The target is acylphosphatase from Secundilactobacillus paracollinoides.

Target sequence: MASQLISVVGRVQGVGFRWSTKRMADELNVTGWVKNERDGTVSVLAQADSETLATFVAGLKRSPSPYAVVDAVHVKPITAPVWHEFNITN

Starting nanobody binder, numbered sequentially along the chain: QVKLEESGGGLVQAGGSLRLSCAASGSTSSIAFVGWFRQAPGKEREFVADIIIGFGITYYADSVKGRFTIYRDNYKNTVYLQMNSLKPEDTAVYYCNAISSATLIEYWGQGTQVTVSS

Structure prediction before any mutation:
């Protein structure tokens, strides 16, 4: 079990990105949250085993939404309380 | 380095079927997603289908759900797209795409033409 804070840069707001991220997270059993930021980026807290997190990050970079354009993904390991589901937040 | 080679394209009448293959070679152990995109003349490239290697989870564009099936066979490093009930609007160059979970590098094939005649 590991926790990562992920920043997604690109045309990632208003394009179904958070919903597509939640769908992928639920199917991979990733818990945490996804949130639009005021600077136009999307932030993700993701919790799972390390292999699953690597797959999840690859999915974000590839873009889970056909209308999004992901320019960069930045990952930081963190310590966080345990989440039991994956939530869309604002 | 990873190389993707598509095959299986061709000319088919509407209602027919084709199976596309994407064979991956090289340093393939970290490939996490393999999928298909297509581009028709004068249109932007669009997503068709995706599979998460190791998990077997699949995703489809709404326009192909129920008609196309993506799968990986037991021989590893080859992903197929079974295309049934083909329509003229499915006419496009189909590209295989993959991404490494270790490096986040994307790889693209050169494409295979699918032409569906009415």
């Amino acid at each position: 079990m590991a926790s990562q804070l992920i920043s997604v840069v690109g045309r990632v707001q208003g394009v179904g990105f958070r919903w597509s991220t939640k769908r992928m997270a639920d199917e991979l059993n990733v818990t945490g949250w996804v949130k639009n930021e005021r600077d136009g980026t999307v932030s993700v807290l993701a919790q799972a085993d390390s292999e699953t997190l690597a797959t999840f990050v690859a999915g974000l970079k590839r873009s889970p939404s056909p209308y999004a354009v992901v320019d960069a993904v930045h990952v930081k390991p963190i310590t966080a309380p345990v989440w039991h589901e994956f939530n869309i937040t604002n | 380095q990873v190389k993707l080679e598509e095959s299986g394209g061709g000319l088919v009448q509407a209602g027919g079927s084709l199976r596309l293959s994407c064979a991956a070679s090289g340093s393939t152990s970290s490939i996490a997603f393999v999928g298909w995109f297509r581009q028709a003349p004068g249109k932007e490239r669009e997503f068709v289908a995706d599979i998460i290697i190791g998990f077997g989870i699949t995703y489809y564009a709404d326009s192909v759900k129920g008609r196309f099936t993506i799968y990986r066979d037991n021989y590893k490093n080859t992903v197929y797209l079974q295309m049934n009930s083909l329509k003229p609007e499915d006419t496009a160059v189909y590209y295989c795409n993959a991404i490494s979970s270790a490096t986040l590098i994307e790889y693209w094939g050169q494409g295979t033409q699918v032409t569906v005649s009415s």

All structures and binding outcomes here are computational predictions, and none has been measured.

Round 1 makes the edit Y59N in the binder's CDR2 loop, where Tyr59 rests against target Arg23 and hydrogen-bonds to target Glu27. Predicted binding is stronger, and the variant becomes the current lead. Asn59 only grazes Arg23, and binder Asn97 loses a backbone hydrogen bond with target Arg62, so the contacts do not explain the gain.

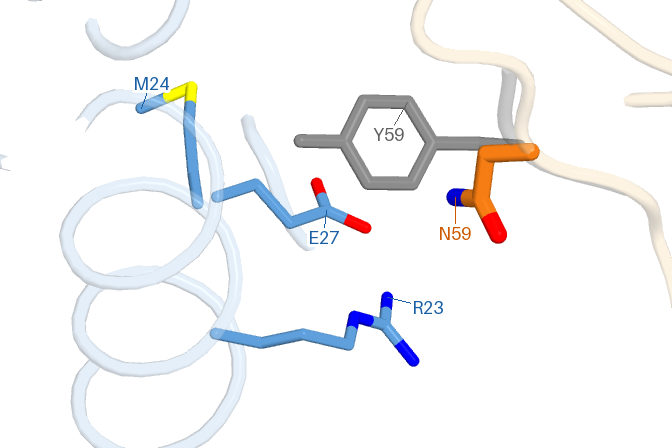
Y59N beside target Arg23, Met24 and Glu27, with the old side chain gray, the new one orange and target residues blue. Each close-up shows one of several predicted models, with close polar atoms joined by dashes; the text follows the consensus of the predictions, so the two can differ.

Round 2 combines N59H with S101K and A102V in CDR3. Binder Asn59 grazes target Arg23, Ser101 lies against target Ala54, and Ala102 has no steady contact. The set is predicted to be advantageous, and all three edits enter the current lead. His59 meets target Glu27 with a hydrogen bond, Lys101 keeps the Ala54 contact and adds a salt bridge to target Glu51, and Val102 remains unengaged. Pairing with the two glutamates probably helps, although no edit can be credited separately.

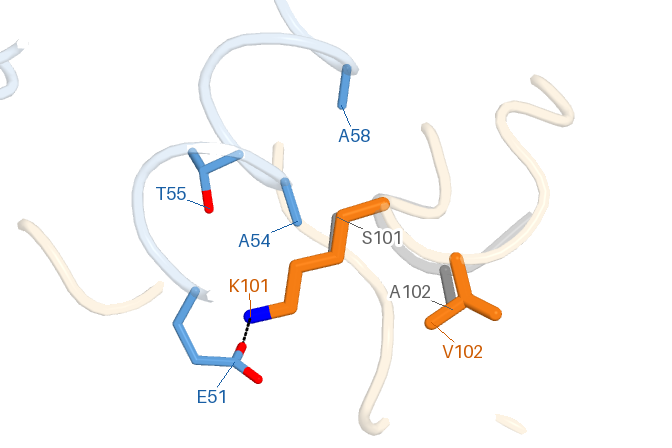
S101K and A102V, shown with target Glu51, Ala54, Thr55 and Ala58.

Round 3 applies I53L, H59Y and K101S. Binder Ile53, in CDR2, has no steady partner, while His59 and Lys101 pair with target Glu27 and Glu51. Predicted binding is much weaker than for the current lead. Leu53 gains no contact and Tyr59 preserves the Glu27 hydrogen bond, but Ser101 touches only target Ala54. The lost salt bridge is a plausible cause, and round 1 suggests that the returning tyrosine may also contribute.

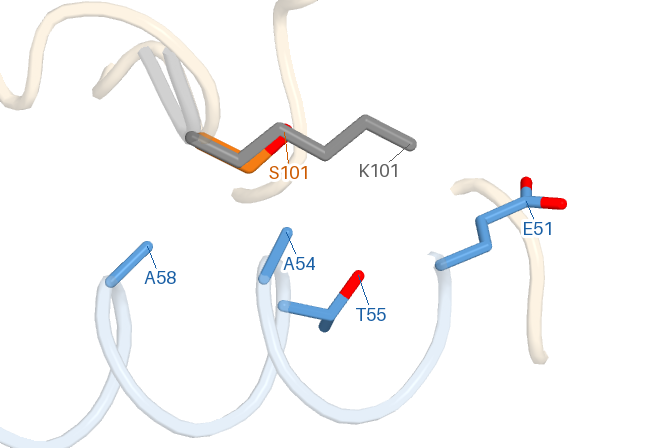
K101S near target Glu51, Ala54, Thr55 and Ala58.

In round 4, L104E replaces a CDR3 leucine that sits against Val57, Ala58 and Lys61 on a target helix. The edit is predicted to be severely damaging and is discarded. No reliable bound arrangement emerges, so the new contacts are unknown. Burying a carboxylate against valine and alanine is probably costly, even with a lysine nearby.

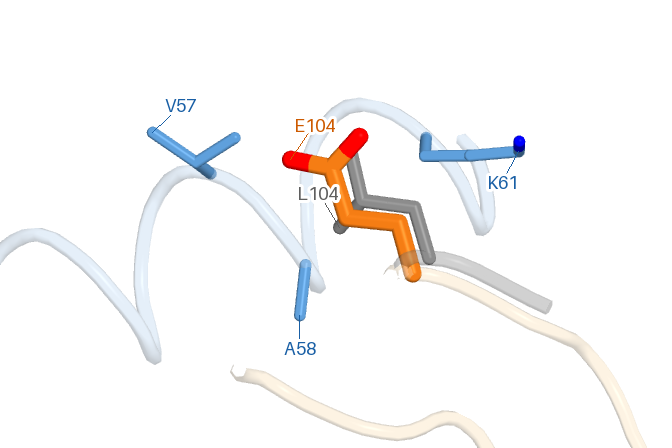
L104E with target Val57, Ala58 and Lys61.

Round 5 tries L104D, placing a shorter acid where the leucine meets those same three target residues. Predicted binding is again much weaker, and Leu104 stays. This variant also cannot be placed with confidence, consistent with a patch that prefers a nonpolar partner.

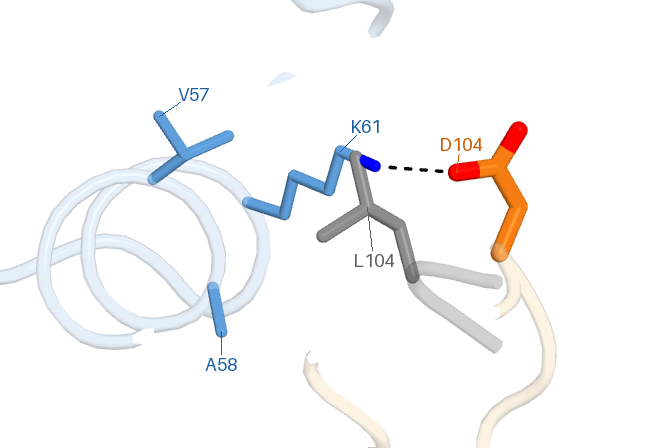
L104D with target Val57, Ala58 and Lys61.

Round 6 introduces I52W in CDR2, where Ile52 contacts target Leu28. The edit is predicted to be damaging and is not kept. Trp52 reaches target Met24 and Glu27 as well as Leu28, but target Arg62 loses its packing against binder Asp50 and its hydrogen bond with binder Asn97. The bulky ring may gain its contacts at the expense of the fit around that arginine.

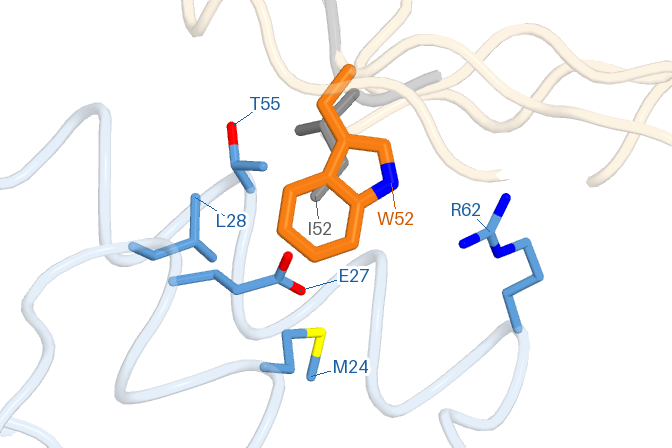
I52W among target Met24, Glu27, Leu28, Thr55 and Arg62.

Round 7 brings together F55R in CDR2 and S100R and K101D in CDR3. Binder Phe55 covers target Leu28, Thr52 and Thr55, Ser100 brushes target Ala58, and Lys101 pairs with target Glu51. Predicted binding is weaker, so the current lead stands. Arg55 retains Leu28 and hydrogen-bonds to Thr52, Arg100 still only brushes Ala58, and Asp101 touches target Ala54 without a salt bridge. Binder Ile52 also loses Leu28. Reduced nonpolar packing and an acid near Glu51 could both contribute.

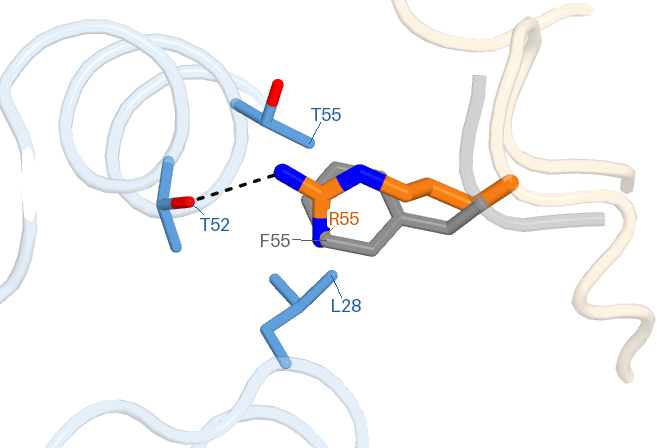
F55R beside target Leu28, Thr52 and Thr55.

Round 8 reverses a charge with E106R, at a CDR3 position in marginal contact with target Arg62. The reversal is predicted to be damaging and is dropped. Arg106 hydrogen-bonds to the backbone of Arg62, but binder Asn97 loses its hydrogen bond to that residue, and binder Ile99 and Leu104 lose contact with target Lys61. Added positive charge probably suits this basic stretch of the target poorly.

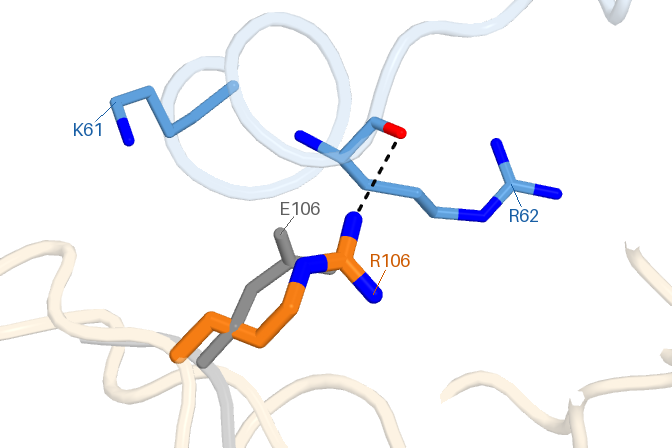
E106R near target Lys61 and Arg62.

Round 9 installs three aromatic residues through I52F, I57W and K101W. The two CDR2 isoleucines touch target Leu28 and Glu27, respectively, and Lys101 engages target Glu51 and Ala54. Predicted binding is much weaker, and none of the edits is retained. The model gives no dependable complex. Crowding or loss of the salt bridge may be responsible, but their effects cannot be separated.

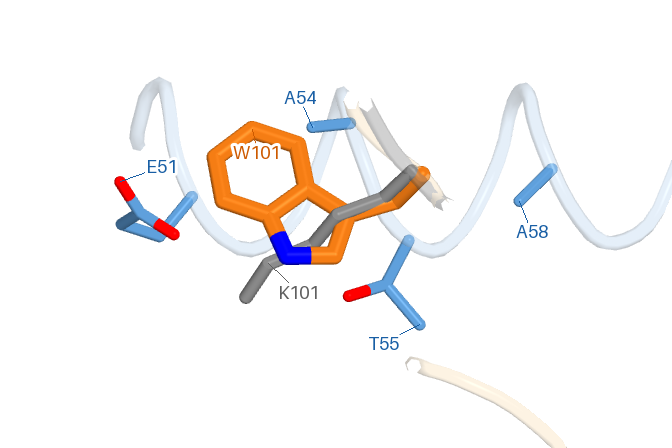
K101W laid onto the earlier design's pose, with target Glu51, Ala54, Thr55 and Ala58.

Round 10 makes F33S in CDR1, where Phe33 lies across target Thr55, Ala58, Gly59 and Arg62. This edit is predicted to be highly damaging, and Phe33 stays. Ser33 forms hydrogen bonds with Arg62, including through backbone, while binder Asp50 stops packing against that arginine. The polar bonds apparently cannot replace a broad ring resting on the small residues of the helix.

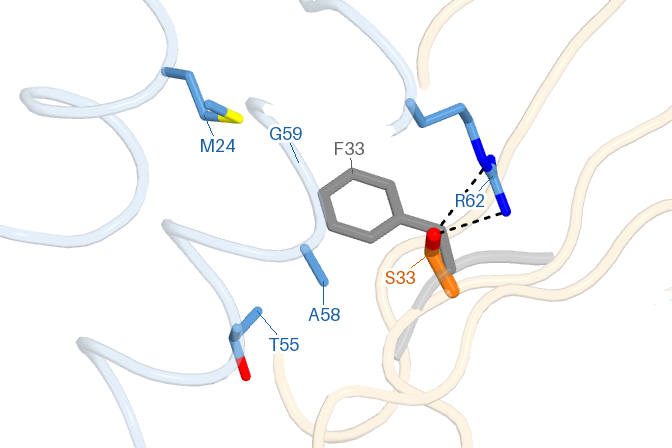
F33S with target Met24, Thr55, Ala58, Gly59 and Arg62.

In round 11, F55M puts a flexible nonpolar chain in place of the ring that covers target Leu28, Thr52 and Thr55. Predicted binding is weaker, leaving the current lead unchanged. Met55 holds only Leu28, which binder Ile52 no longer contacts. Hydrophobicity alone seems insufficient here, and the ring's shape probably helps it span the threonines.

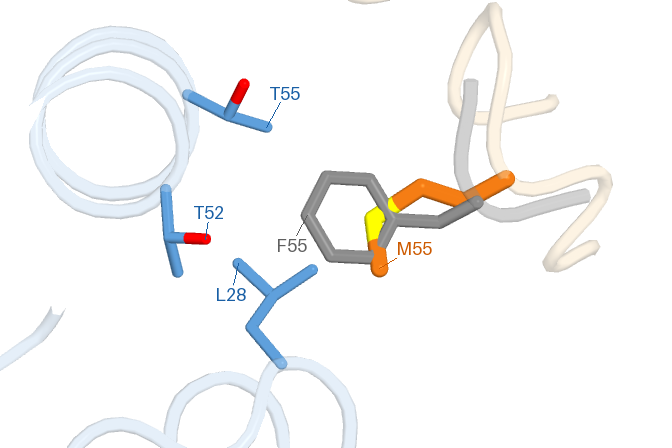
F55M beside target Leu28, Thr52 and Thr55.

Round 12 tests L104Q, exchanging the leucine on target Val57, Ala58 and Lys61 for a neutral amide. The exchange is predicted to be severely damaging and is rejected. Gln104 only skims target Val57, Lys61 and Val73. Together with the two acidic variants, this points to lost nonpolar packing as the shared problem, beyond any effect of charge.

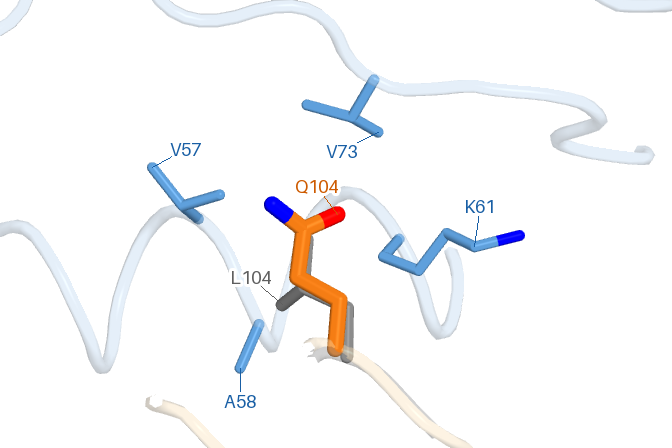
L104Q with target Val57, Ala58, Lys61 and Val73.

Round 13 combines I57H, H59K and K101Y. Binder Ile57 and His59 both contact target Glu27, and Lys101 bridges to target Glu51. Predicted binding is far weaker, and the set is abandoned. With no trustworthy placement of the binder, contacts cannot explain the result. Every variant that replaces Lys101 has fared worse, which suggests that its salt bridge matters, but each also carries other edits.

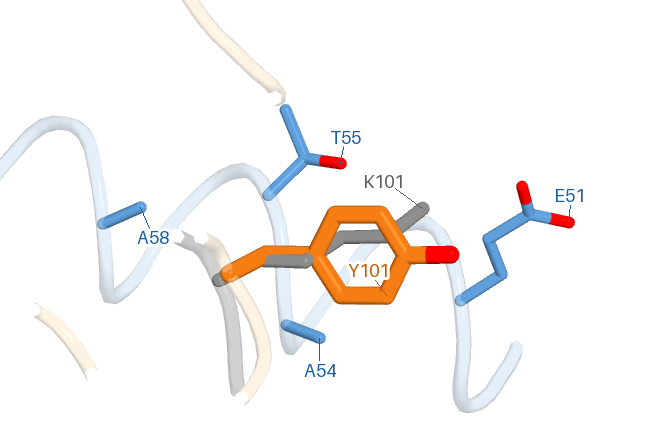
K101Y near target Glu51, Ala54, Thr55 and Ala58.

Round 14 applies F33R to the CDR1 ring that spans the target helix from Thr55 to Arg62. The edit is predicted to be very damaging and is not adopted. No reliable bound position is found. Arginine would put a positive charge near Arg62 and, like serine, probably fails to reproduce the ring's nonpolar packing.

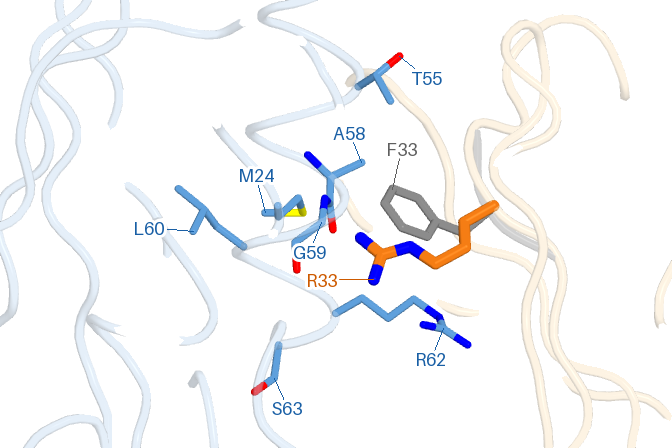
F33R laid onto the earlier design's pose, with target residues including Met24, Thr55, Gly59 and Arg62.

Round 15 makes F55N, substituting a small polar side chain for the ring on target Leu28, Thr52 and Thr55. Predicted binding is weaker, so Phe55 remains. Asn55 makes only glancing contact with target Glu27 and Leu28, and binder Leu104 loses target Lys61. As with methionine and arginine, the replacement appears to cover this patch less well than phenylalanine.

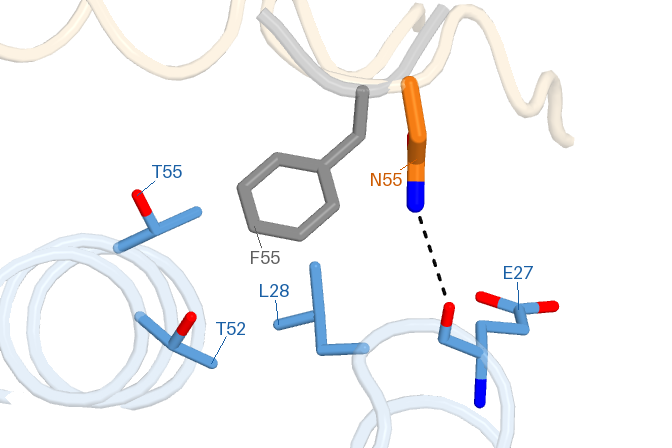
F55N beside target Glu27, Leu28, Thr52 and Thr55.

Round 16 introduces N97D in CDR3, where Asn97 hydrogen-bonds to target Arg62. The edit is predicted to be advantageous and joins the current lead. Asp97 forms a salt bridge with Arg62, which also pairs with binder Asp50. The likely benefit is a complementary charge added with almost no change in side-chain size.

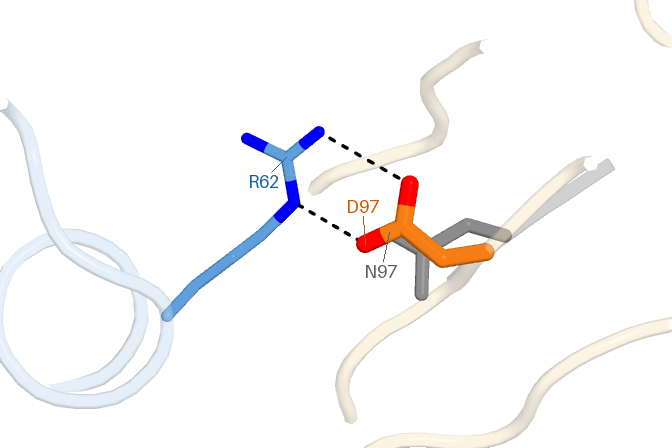
N97D next to target Arg62.

The best design overall is the round 16 variant, which differs from the start by Y59H, N97D, S101K and A102V. Its predicted binding is much stronger than that of the starting nanobody, and its interface is modelled with confidence.

Final sequence: QVKLEESGGGLVQAGGSLRLSCAASGSTSSIAFVGWFRQAPGKEREFVADIIIGFGITHYADSVKGRFTIYRDNYKNTVYLQMNSLKPEDTAVYYCDAISKVTLIEYWGQGTQVTVSS

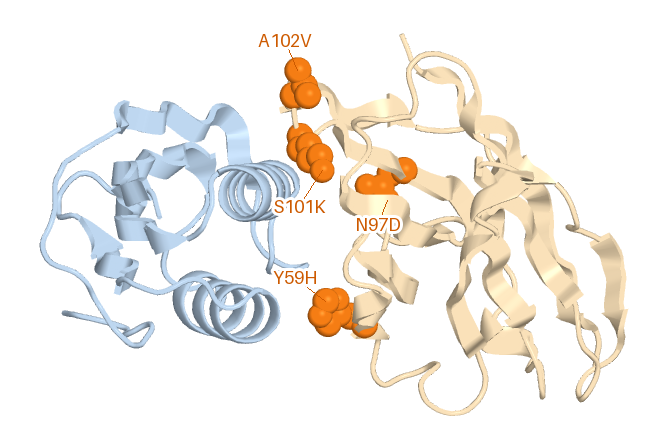
The final complex, with the target pale blue, the binder pale orange and side chains that differ from the start as orange spheres.

The predictions favor a binder that covers the target's helical face with well-fitted nonpolar side chains and matches the surrounding charges. Single edits point most strongly to binder Phe33, over target Met24, Thr55, Gly59 and Arg62, and to binder Leu104, against target Val57 and Ala58. Around target Leu28, they favor phenylalanine at binder position 55, and isoleucine over tryptophan at 52. Binder Ile57 and Ile99 add packing, though neither is tested alone.

Among the charged sites, target Arg62 is best served by acidic partners, binder Asp50 and Asp97, with the benefit isolated only for Asp97. Binder Lys101 opposite target Glu51 and binder His59 opposite target Glu27 are also favored, on the evidence of combined edits. The predictions argue against polar or charged replacements at binder positions 33, 55 and 104, extra bulk at 52, and arginine at 106. They also caution against accepting a new hydrogen bond or contact at the cost of existing packing or of the interactions around target Arg62.